# Shaping a nanobody against a bacterial response regulator

The target was a bacterial two-component system response regulator, or possibly one domain of it: MDIKRSLLIIDDEPSITKILEHFLKKDFNVIIKSDGSEGMLWLEEGNHADLIIADLHMPNLSGKEFLKVTKASNLYSEIPIIILSGSDESSERIQCLNLGADDFMVKPFNPMEVHAKINAILRRAKRYS

The starting binder was a nanobody (VHH): QVQLVESGGGLVQAGGSLRLSCAASGFTVGDRPMAWFRRAPGKEREFVAAILRIEGLTFYTDSVKGRFTISRDHAKNTVSLQMNSLRPEDTAVYYCATTEGSDSWAYWGQGTRVTVSA

A model of the two together, with the target as the first chain:
Amino acid sequence: MDIKRSLLIIDDEPSITKILEHFLKKDFNVIIKSDGSEGMLWLEEGNHADLIIADLHMPNLSGKEFLKVTKASNLYSEIPIIILSGSDESSERIQCLNLGADDFMVKPFNPMEVHAKINAILRRAKRYS
Amino acid sequence: QVQLVESGGGLVQAGGSLRLSCAASGFTVGDRPMAWFRRAPGKEREFVAAILRIEGLTFYTDSVKGRFTISRDHAKNTVSLQMNSLRPEDTAVYYCATTEGSDSWAYWGQGTRVTVSA
């Protein structure tokens, strides 16, 4: 039995997190947080994530702020991050990628596409670890 | 036992500044993440700012970014929130919080009231 990789998913929309968890839990250990501050606490406790999926627009802590803080960290900057957004504005996508996001995806999404993007990113991360 | 006591709240005109302080006992402020939350009348408590244990990284809710600064003072064992360019919508009771584990902000102070007049 292979050890499953861990995914941290931060999104306050239950319909989104339920779909992602249902589809991804077959191949991954899925951790759901509805608040970016709780996502940061989870990492601060020494928990391990192989990849993070974060909503761009969340109450309290935005996906951009989460991305900035995570990528400024010597401990967390290597964790790949996919940003989810309700809109595909070119300027927001460019900003997130320049802040260090590994990918940007628009809601609504195809769960098979999300799974493929996760695997593609993890293959690249494995080559550089 | 962990205790948090906020101070520094008061009445201030819009555009003014205020500095909140949170005195911690029962732990060292550098050993746990610390945060400020606020609750406006009739609203749920909302996140304002945090300072993390590891690396001392800080993060803020969007509405206060650029105006508020969280910091900690190891000698006094306090966490502070410097609030500049205050607006009437910053009116709230402000709470200091910390954790004992990864699940939630577990320990809270009693709060200090901030009122920003137009």
């Amino acid at each position: 039995m292979d050890i499953k990789r861990s995914l941290l998913i931060i999104d306050d929309e239950p319909s989104i997190t339920k779909i992602l968890e249902h589809f991804l839990k077959k191949d991954f250990n899925v951790i759901i947080k509805s608040d970016g501050s709780e996502g940061m606490l989870w990492l601060e406790e020494g928990n391990h994530a192989d990849l993070i999926i974060a909503d761009l627009h969340m109450p309290n802590l935005s996906g951009k702020e989460f991305l900035k803080v995570t990528k400024a960290s010597n401990l967390y900057s290597e964790i790949p991050i996919i940003i989810l957004s309700g809109s595909d504005e070119s300027s927001e996508r460019i900003q997130c990628l320049n802040l260090g996001a590994d990918d940007f995806m628009v809601k609504p999404f195809n769960p098979m596409e999300v799974h493929a993007k996760i695997n593609a990113i993890l293959r690249r991360a494995k080559r550089y670890s | 036992q962990v205790q948090l006591v906020e101070s520094g709240g008061g009445l201030v005109q819009a555009g003014g500044s205020l500095r909140l302080s949170c005195a911690a006992s029962g732990f060292t402020v550098g050993d746990r993440p610390m945060a400020w939350f606020r609750r406006a009348p009739g609203k749920e408590r909302e996140f304002v700012a945090a300072i993390l244990r590891i690396e001392g990284l800080t993060f803020y809710t969007d509405s206060v970014k650029g105006r508020f600064t969280i910091s900690r003072d190891h000698a006094k064992n306090t966490v502070s929130l410097q609030m500049n360019s205050l607006r009437p919508e910053d009116t709230a009771v402000y709470y200091c919080a910390t954790t004992e584990g990864s699940d939630s902000w577990a320990y809270w102070g009693q709060g200090t009231r901030v009122t920003v007049s137009a």

Residues are numbered sequentially along each chain, not by an antibody scheme. All structures and binding outcomes here were computed rather than measured.

The site included a target helix carrying hydrophobic M40, L41 and W42 among acidic E38, E44 and E45. Beside it lay target loop N60–S62, another helix bearing E65 and V69, and loop S73–Y76. The nanobody met this surface with its three CDR loops and part of its framework. Each mutant was built from and compared with the reference, meaning the best design so far.

## The binder's loops along the acidic helix

The prediction for L52Y/T99S gave its effect on binding as favorable. In CDR2, L52 had rested against target E44. Tyrosine kept that contact, reached target M40 and L41, and hydrogen-bonded to the backbone of target S37. In CDR3, serine touched target L41 as threonine had. A ring covering hydrophobic surface, with a hydroxyl to anchor it, offered a plausible explanation, although neither mutation was tested alone. Both entered the reference.

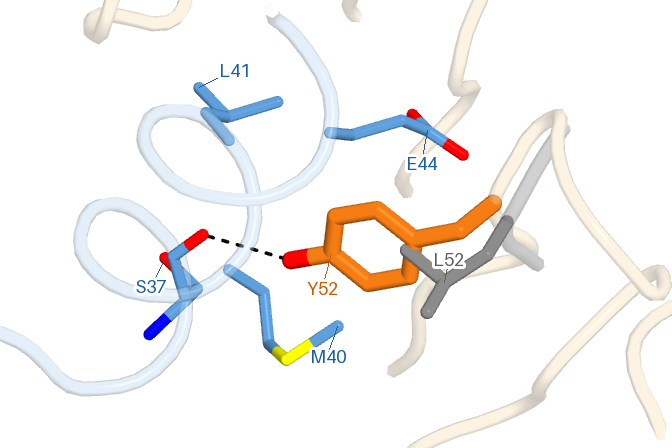
L52Y beside target S37, M40, L41 and E44, with the old side chain gray, the new one orange and target residues blue. These views use one predicted model apiece and draw its polar contacts as dashes; the discussion ignores those that don't recur across predictions.

For R53N/S102R, the upshot was far worse predicted binding. R53 in CDR2 had hydrogen-bonded with target E44, while S102 in CDR3 only grazed target L41 and E45. The mutant could not be placed reliably on the target, leaving no new contacts to explain the drop.

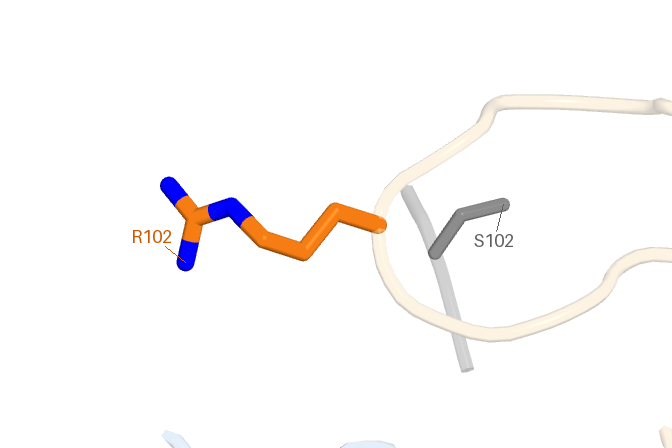
S102R overlaid on the reference pose, with no target residue near enough to draw.

## CDR2 between the helices, CDR3 alongside

The L57F/F59I mutant seemed, in the model, to bind far less strongly than the reference. Both CDR2 positions faced a largely hydrophobic patch. Phenylalanine at 57 gained target M40 but lost S73, isoleucine at 59 lost target F66, and the backbone of framework Y60 no longer bonded to target E65. Keeping both side chains hydrophobic was not enough, which suggested that shape mattered.

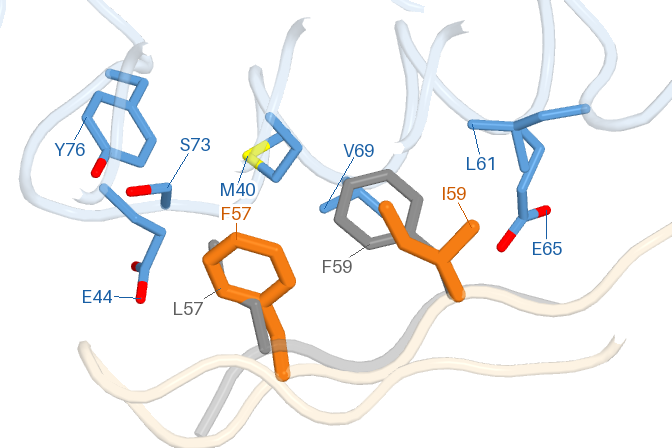
L57F and F59I among target M40, L61, E65, V69, S73 and Y76.

Swapped into the reference, R53Y/D103E severely impaired predicted binding. D103 in CDR3 had formed a salt bridge with target K33 and leaned against target W42. Glutamate preserves the charge but adds length, while tyrosine at 53 removed a positive charge near target E44. With no trustworthy model of the complex, neither mutation could be singled out.

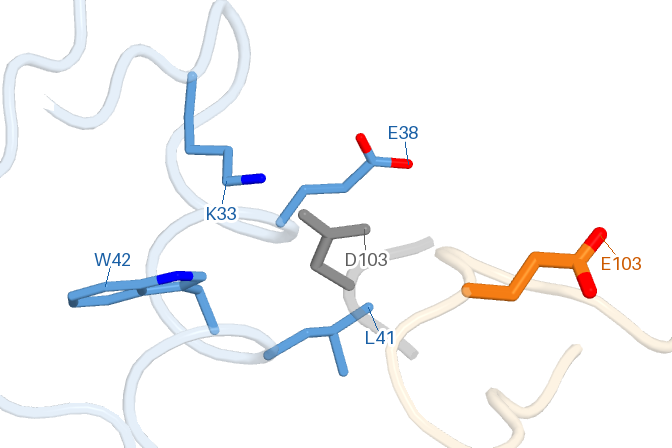
D103E overlaid on the reference pose, near target K33, E38, L41 and W42.

The computed effect of R53K/L57I/S104E on binding was unfavorable. Lysine kept the hydrogen bond from its own backbone to target E44 but lost arginine's bond to that residue's backbone. Isoleucine retained target Y76 while giving up V69 and S73. In CDR3, glutamate stayed at the fringe of target E38 and L41, like serine before it. Backbone bonds from framework F47 and Y60 to target N60 and E65 also disappeared, so the cost may have been spread across the interface.

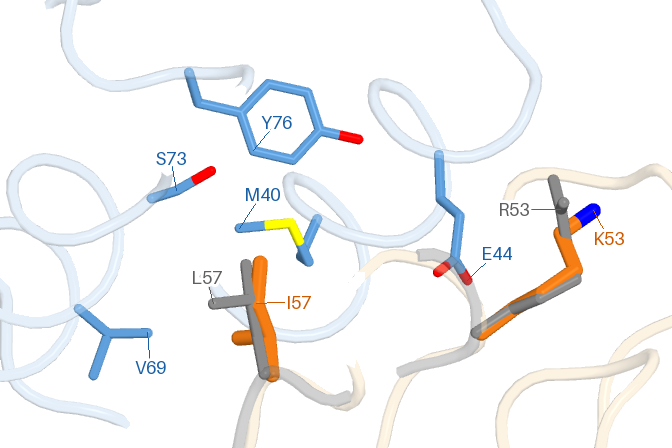
L57I and R53K with target M40, E44, V69, S73 and Y76.

With F59H/W105N, the story was much poorer predicted binding. Binder F59 had nestled among target M40, L61, F66 and V69, and W105 in CDR3 had covered target L41 and hydrogen-bonded to target S37. Smaller, more polar replacements may have sacrificed too much nonpolar contact together, but no dependable arrangement emerged to check this.

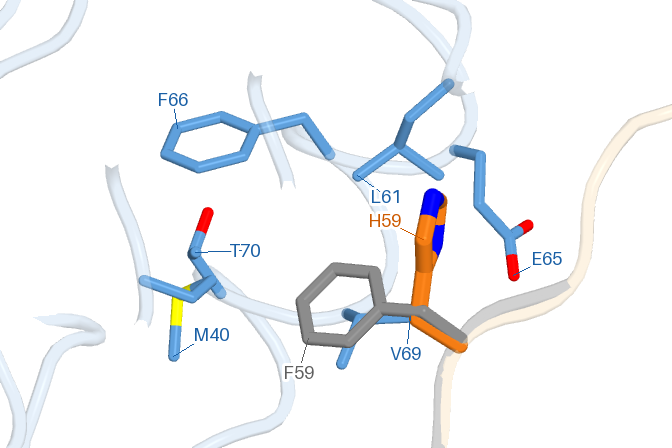
F59H overlaid on the reference pose, among target M40, L61, F66 and V69.

## The rim and center of the site

E55W/S104K appeared to bind less strongly than the reference in the prediction. E55 in CDR2 had hydrogen-bonded to target S73 and N74, and tryptophan exchanged that network for contact with target L75. Lysine at 104 gained a salt bridge to target E38. One reading was that the lost polar bonds outweighed the new charge pair.

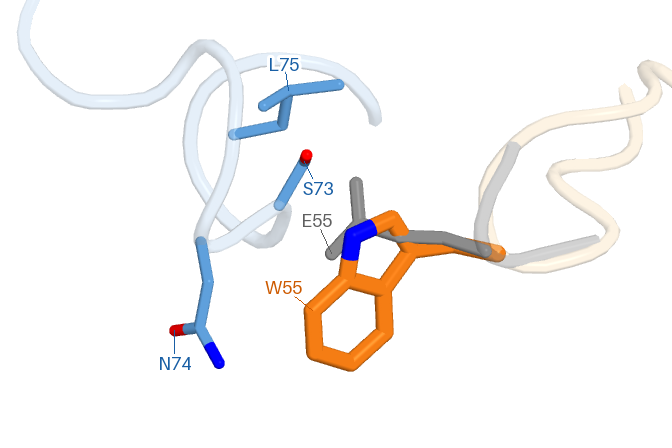
E55W beside target S73, N74 and L75.

Introduced into the reference, S99W/S104M sharply reduced modelled binding. Binder S99 had sat against target L41, and binder S104 had skimmed target E38 and L41. Tryptophan may have been too bulky so close to the helix, though the mutant's placement was too uncertain to show it.

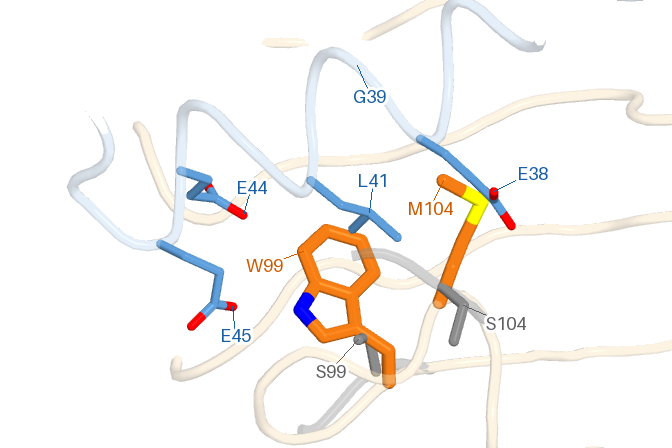
S99W and S104M overlaid on the reference pose, near target E38, L41, E44 and E45.

The prediction for R53N/E55P/F59A was strongly unfavorable. These CDR2 mutations replaced side chains that had engaged target E44, the target's S73–N74 loop segment and the hydrophobic patch. Proline also restricts the backbone and could have distorted CDR2. No reliable complex was obtained, so the loss could not be divided among them.

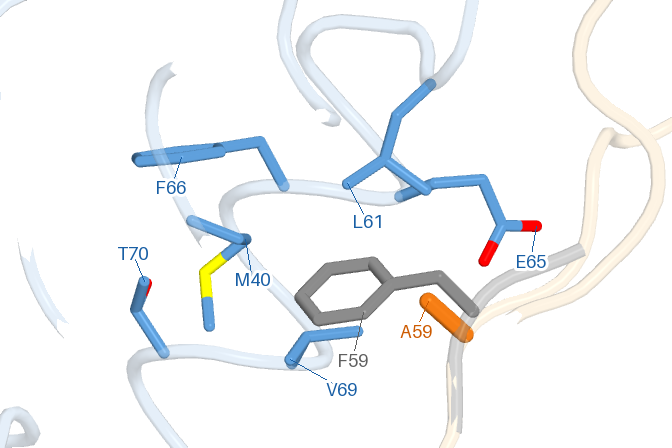
F59A with target M40, L61, E65, F66 and V69.

As for Y52R/S99Y, it was expected to bind far worse. It removed the binder's ring from target M40 and L41 and again put a large aromatic at binder position 99, next to target L41. Lost coverage and crowding were both plausible, but the model settled on no convincing binding geometry.

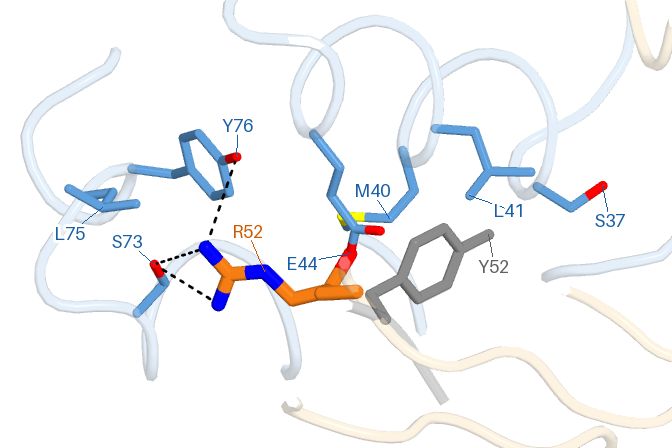
Y52R with target residues including S37, M40, L41 and E44.

## Around the target's glutamates

G101K/S104T seemed, by computation, to bind more strongly than the reference. In CDR3, threonine made a fuller contact with target E38 than serine had, perhaps through its extra methyl group. Lysine, like glycine, scarcely reached target E45. Its charge may have suited the acidic helix, although no salt bridge appeared. Both mutations were carried forward, their separate contributions unknown.

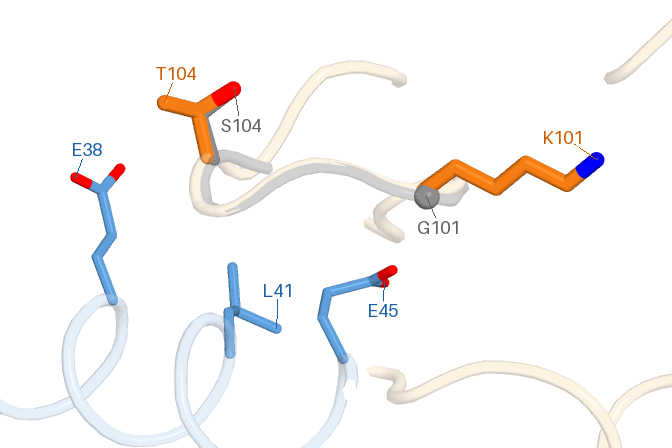
G101K and S104T beside target E38, L41 and E45.

Placed in this new reference, Y52M/R53K/D103S left predicted binding about the same. Methionine kept target M40 and E44 but lost L41 and the S37 bond, and lysine again lost the bond to target E44's backbone. Serine gave up the salt bridge to target K33, stayed against target W42 and gained hydrogen bonds to target E45, possibly offsetting the losses. The reference was retained.

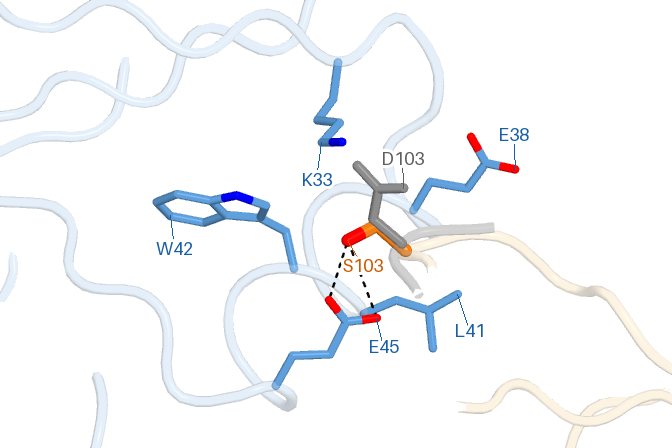
D103S with target K33, E38, L41, W42 and E45.

The modelled effect of I54S/K101E on binding was unfavorable. In CDR2, serine preserved the backbone hydrogen bond to target E44 but lost isoleucine's side-chain contacts with target E44 and L75. Glutamate at 101 remained at the edge of target E45, now with a like charge. Lost packing, repulsion or both could have been responsible.

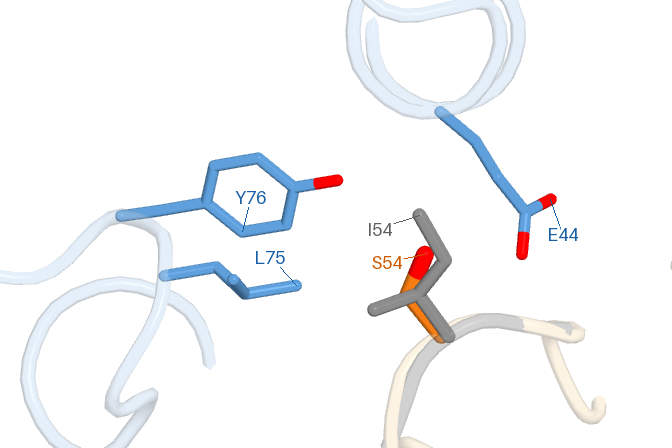
I54S beside target E44, L75 and Y76.

## Across both target helices

For P33N/F59A/S99N, the upshot was better predicted binding. In CDR1, asparagine kept proline's contact with target L41 and added E44. Asparagine at 99 also kept target L41 and gained a hydrogen bond to target E45, as an amide readily can with a carboxylate. Alanine retained only target L61 from phenylalanine's patch, while binder L57 traded target Y76 for A72.

All three mutations entered the reference. F59A had earlier been part of a far worse mutant, a reminder that a combined result cannot be assigned to each member. The ring was dispensable here, but whether removing it helped remained unknown.

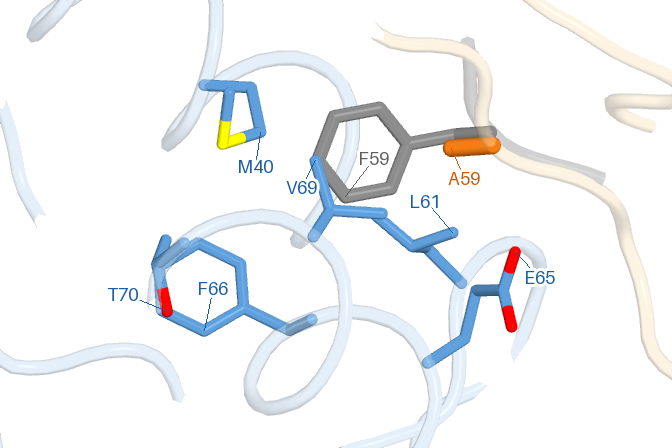
F59A among target M40, L61, F66, V69 and T70.

Y52H/L57V/D103E looked far weaker than the reference in predicted binding. It shortened the binder side chain spanning target S37, M40, L41 and E44, shortened the one touching target V69, A72 and S73, and lengthened the partner of target K33. Such modest changes in reach may have added up, but no credible pose was available to confirm that.

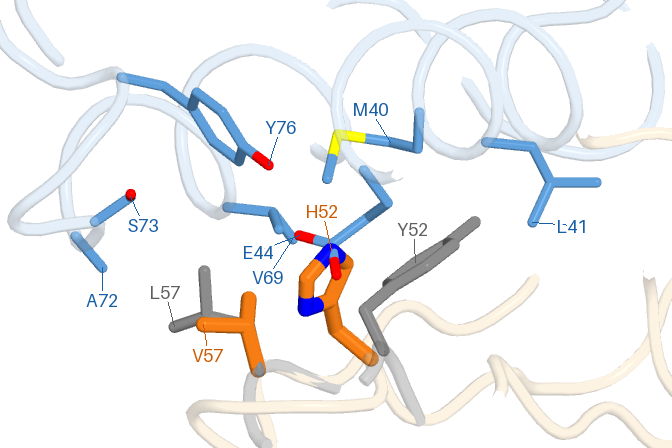
Y52H and L57V overlaid on the reference pose, near target S37, M40, L41, V69 and A72.

Swapped into the reference, T58Y/K101V/T104N greatly impaired computed binding. T58 in CDR2 had only brushed target E65 and V69, binder K101 had lain near target E45, and binder T104 had touched target E38. The mutant's position could not be established, and those earlier contacts did not explain so large a loss.

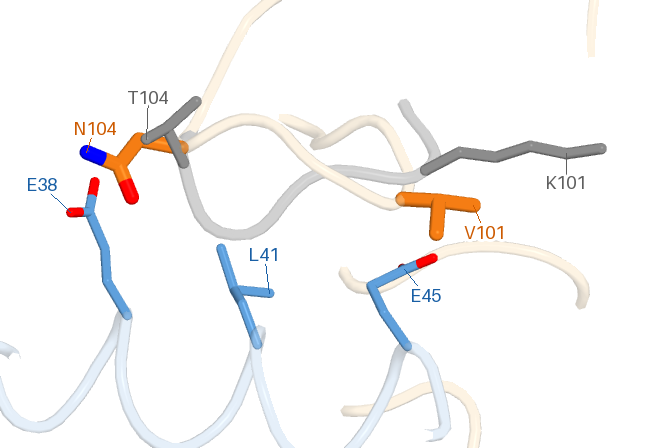
K101V and T104N overlaid on the reference pose, near target E38, L41 and E45.

## The whole interface

The best design carried P33N/L52Y/F59A/T99N/G101K/S104T relative to the start. It was predicted to bind far better than the starting nanobody, with a confidently modelled interface.

Its sequence was: QVQLVESGGGLVQAGGSLRLSCAASGFTVGDRNMAWFRRAPGKEREFVAAIYRIEGLTAYTDSVKGRFTISRDHAKNTVSLQMNSLRPEDTAVYYCATNEKSDTWAYWGQGTRVTVSA

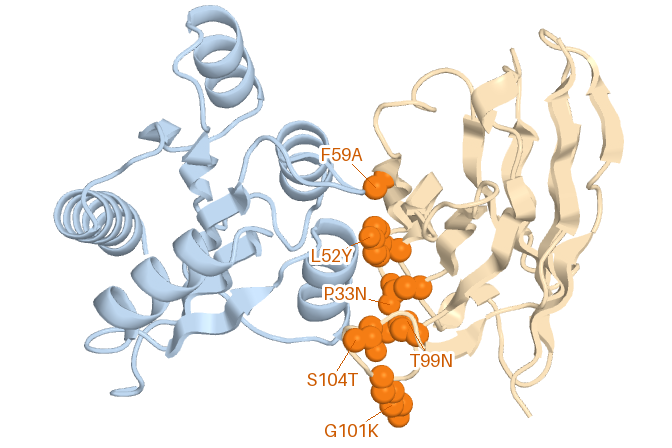
The final complex, with the target pale blue, the binder pale orange and side chains that differ from the start as orange spheres.

The predictions favored a binder whose CDR2 combined nonpolar coverage with hydrogen bonds. Binder Y52 lay over target M40 and L41, binder R53 and I54 held target E44, binder E55 bonded to target S73 and N74, and binder L57 met target V69. Position 59 could be as small as alanine, at least alongside N33 and N99. Framework F47, Y60, T61, D62 and K65 secured the target's N60–E65 stretch.

Along the acidic helix, the favored combinations had compact polar side chains at binder positions 33, 99 and 104, and lysine at 101. They kept binder W105 against target L41 and binder D103 paired with target K33, although serine at 103 was tolerated in one combination.

The predictions argued against large aromatics at binder position 99, glutamate at 103, asparagine or tyrosine at 53, and replacing I54, E55 or L57. Because every mutant combined several mutations, each of these preferences remained an inference.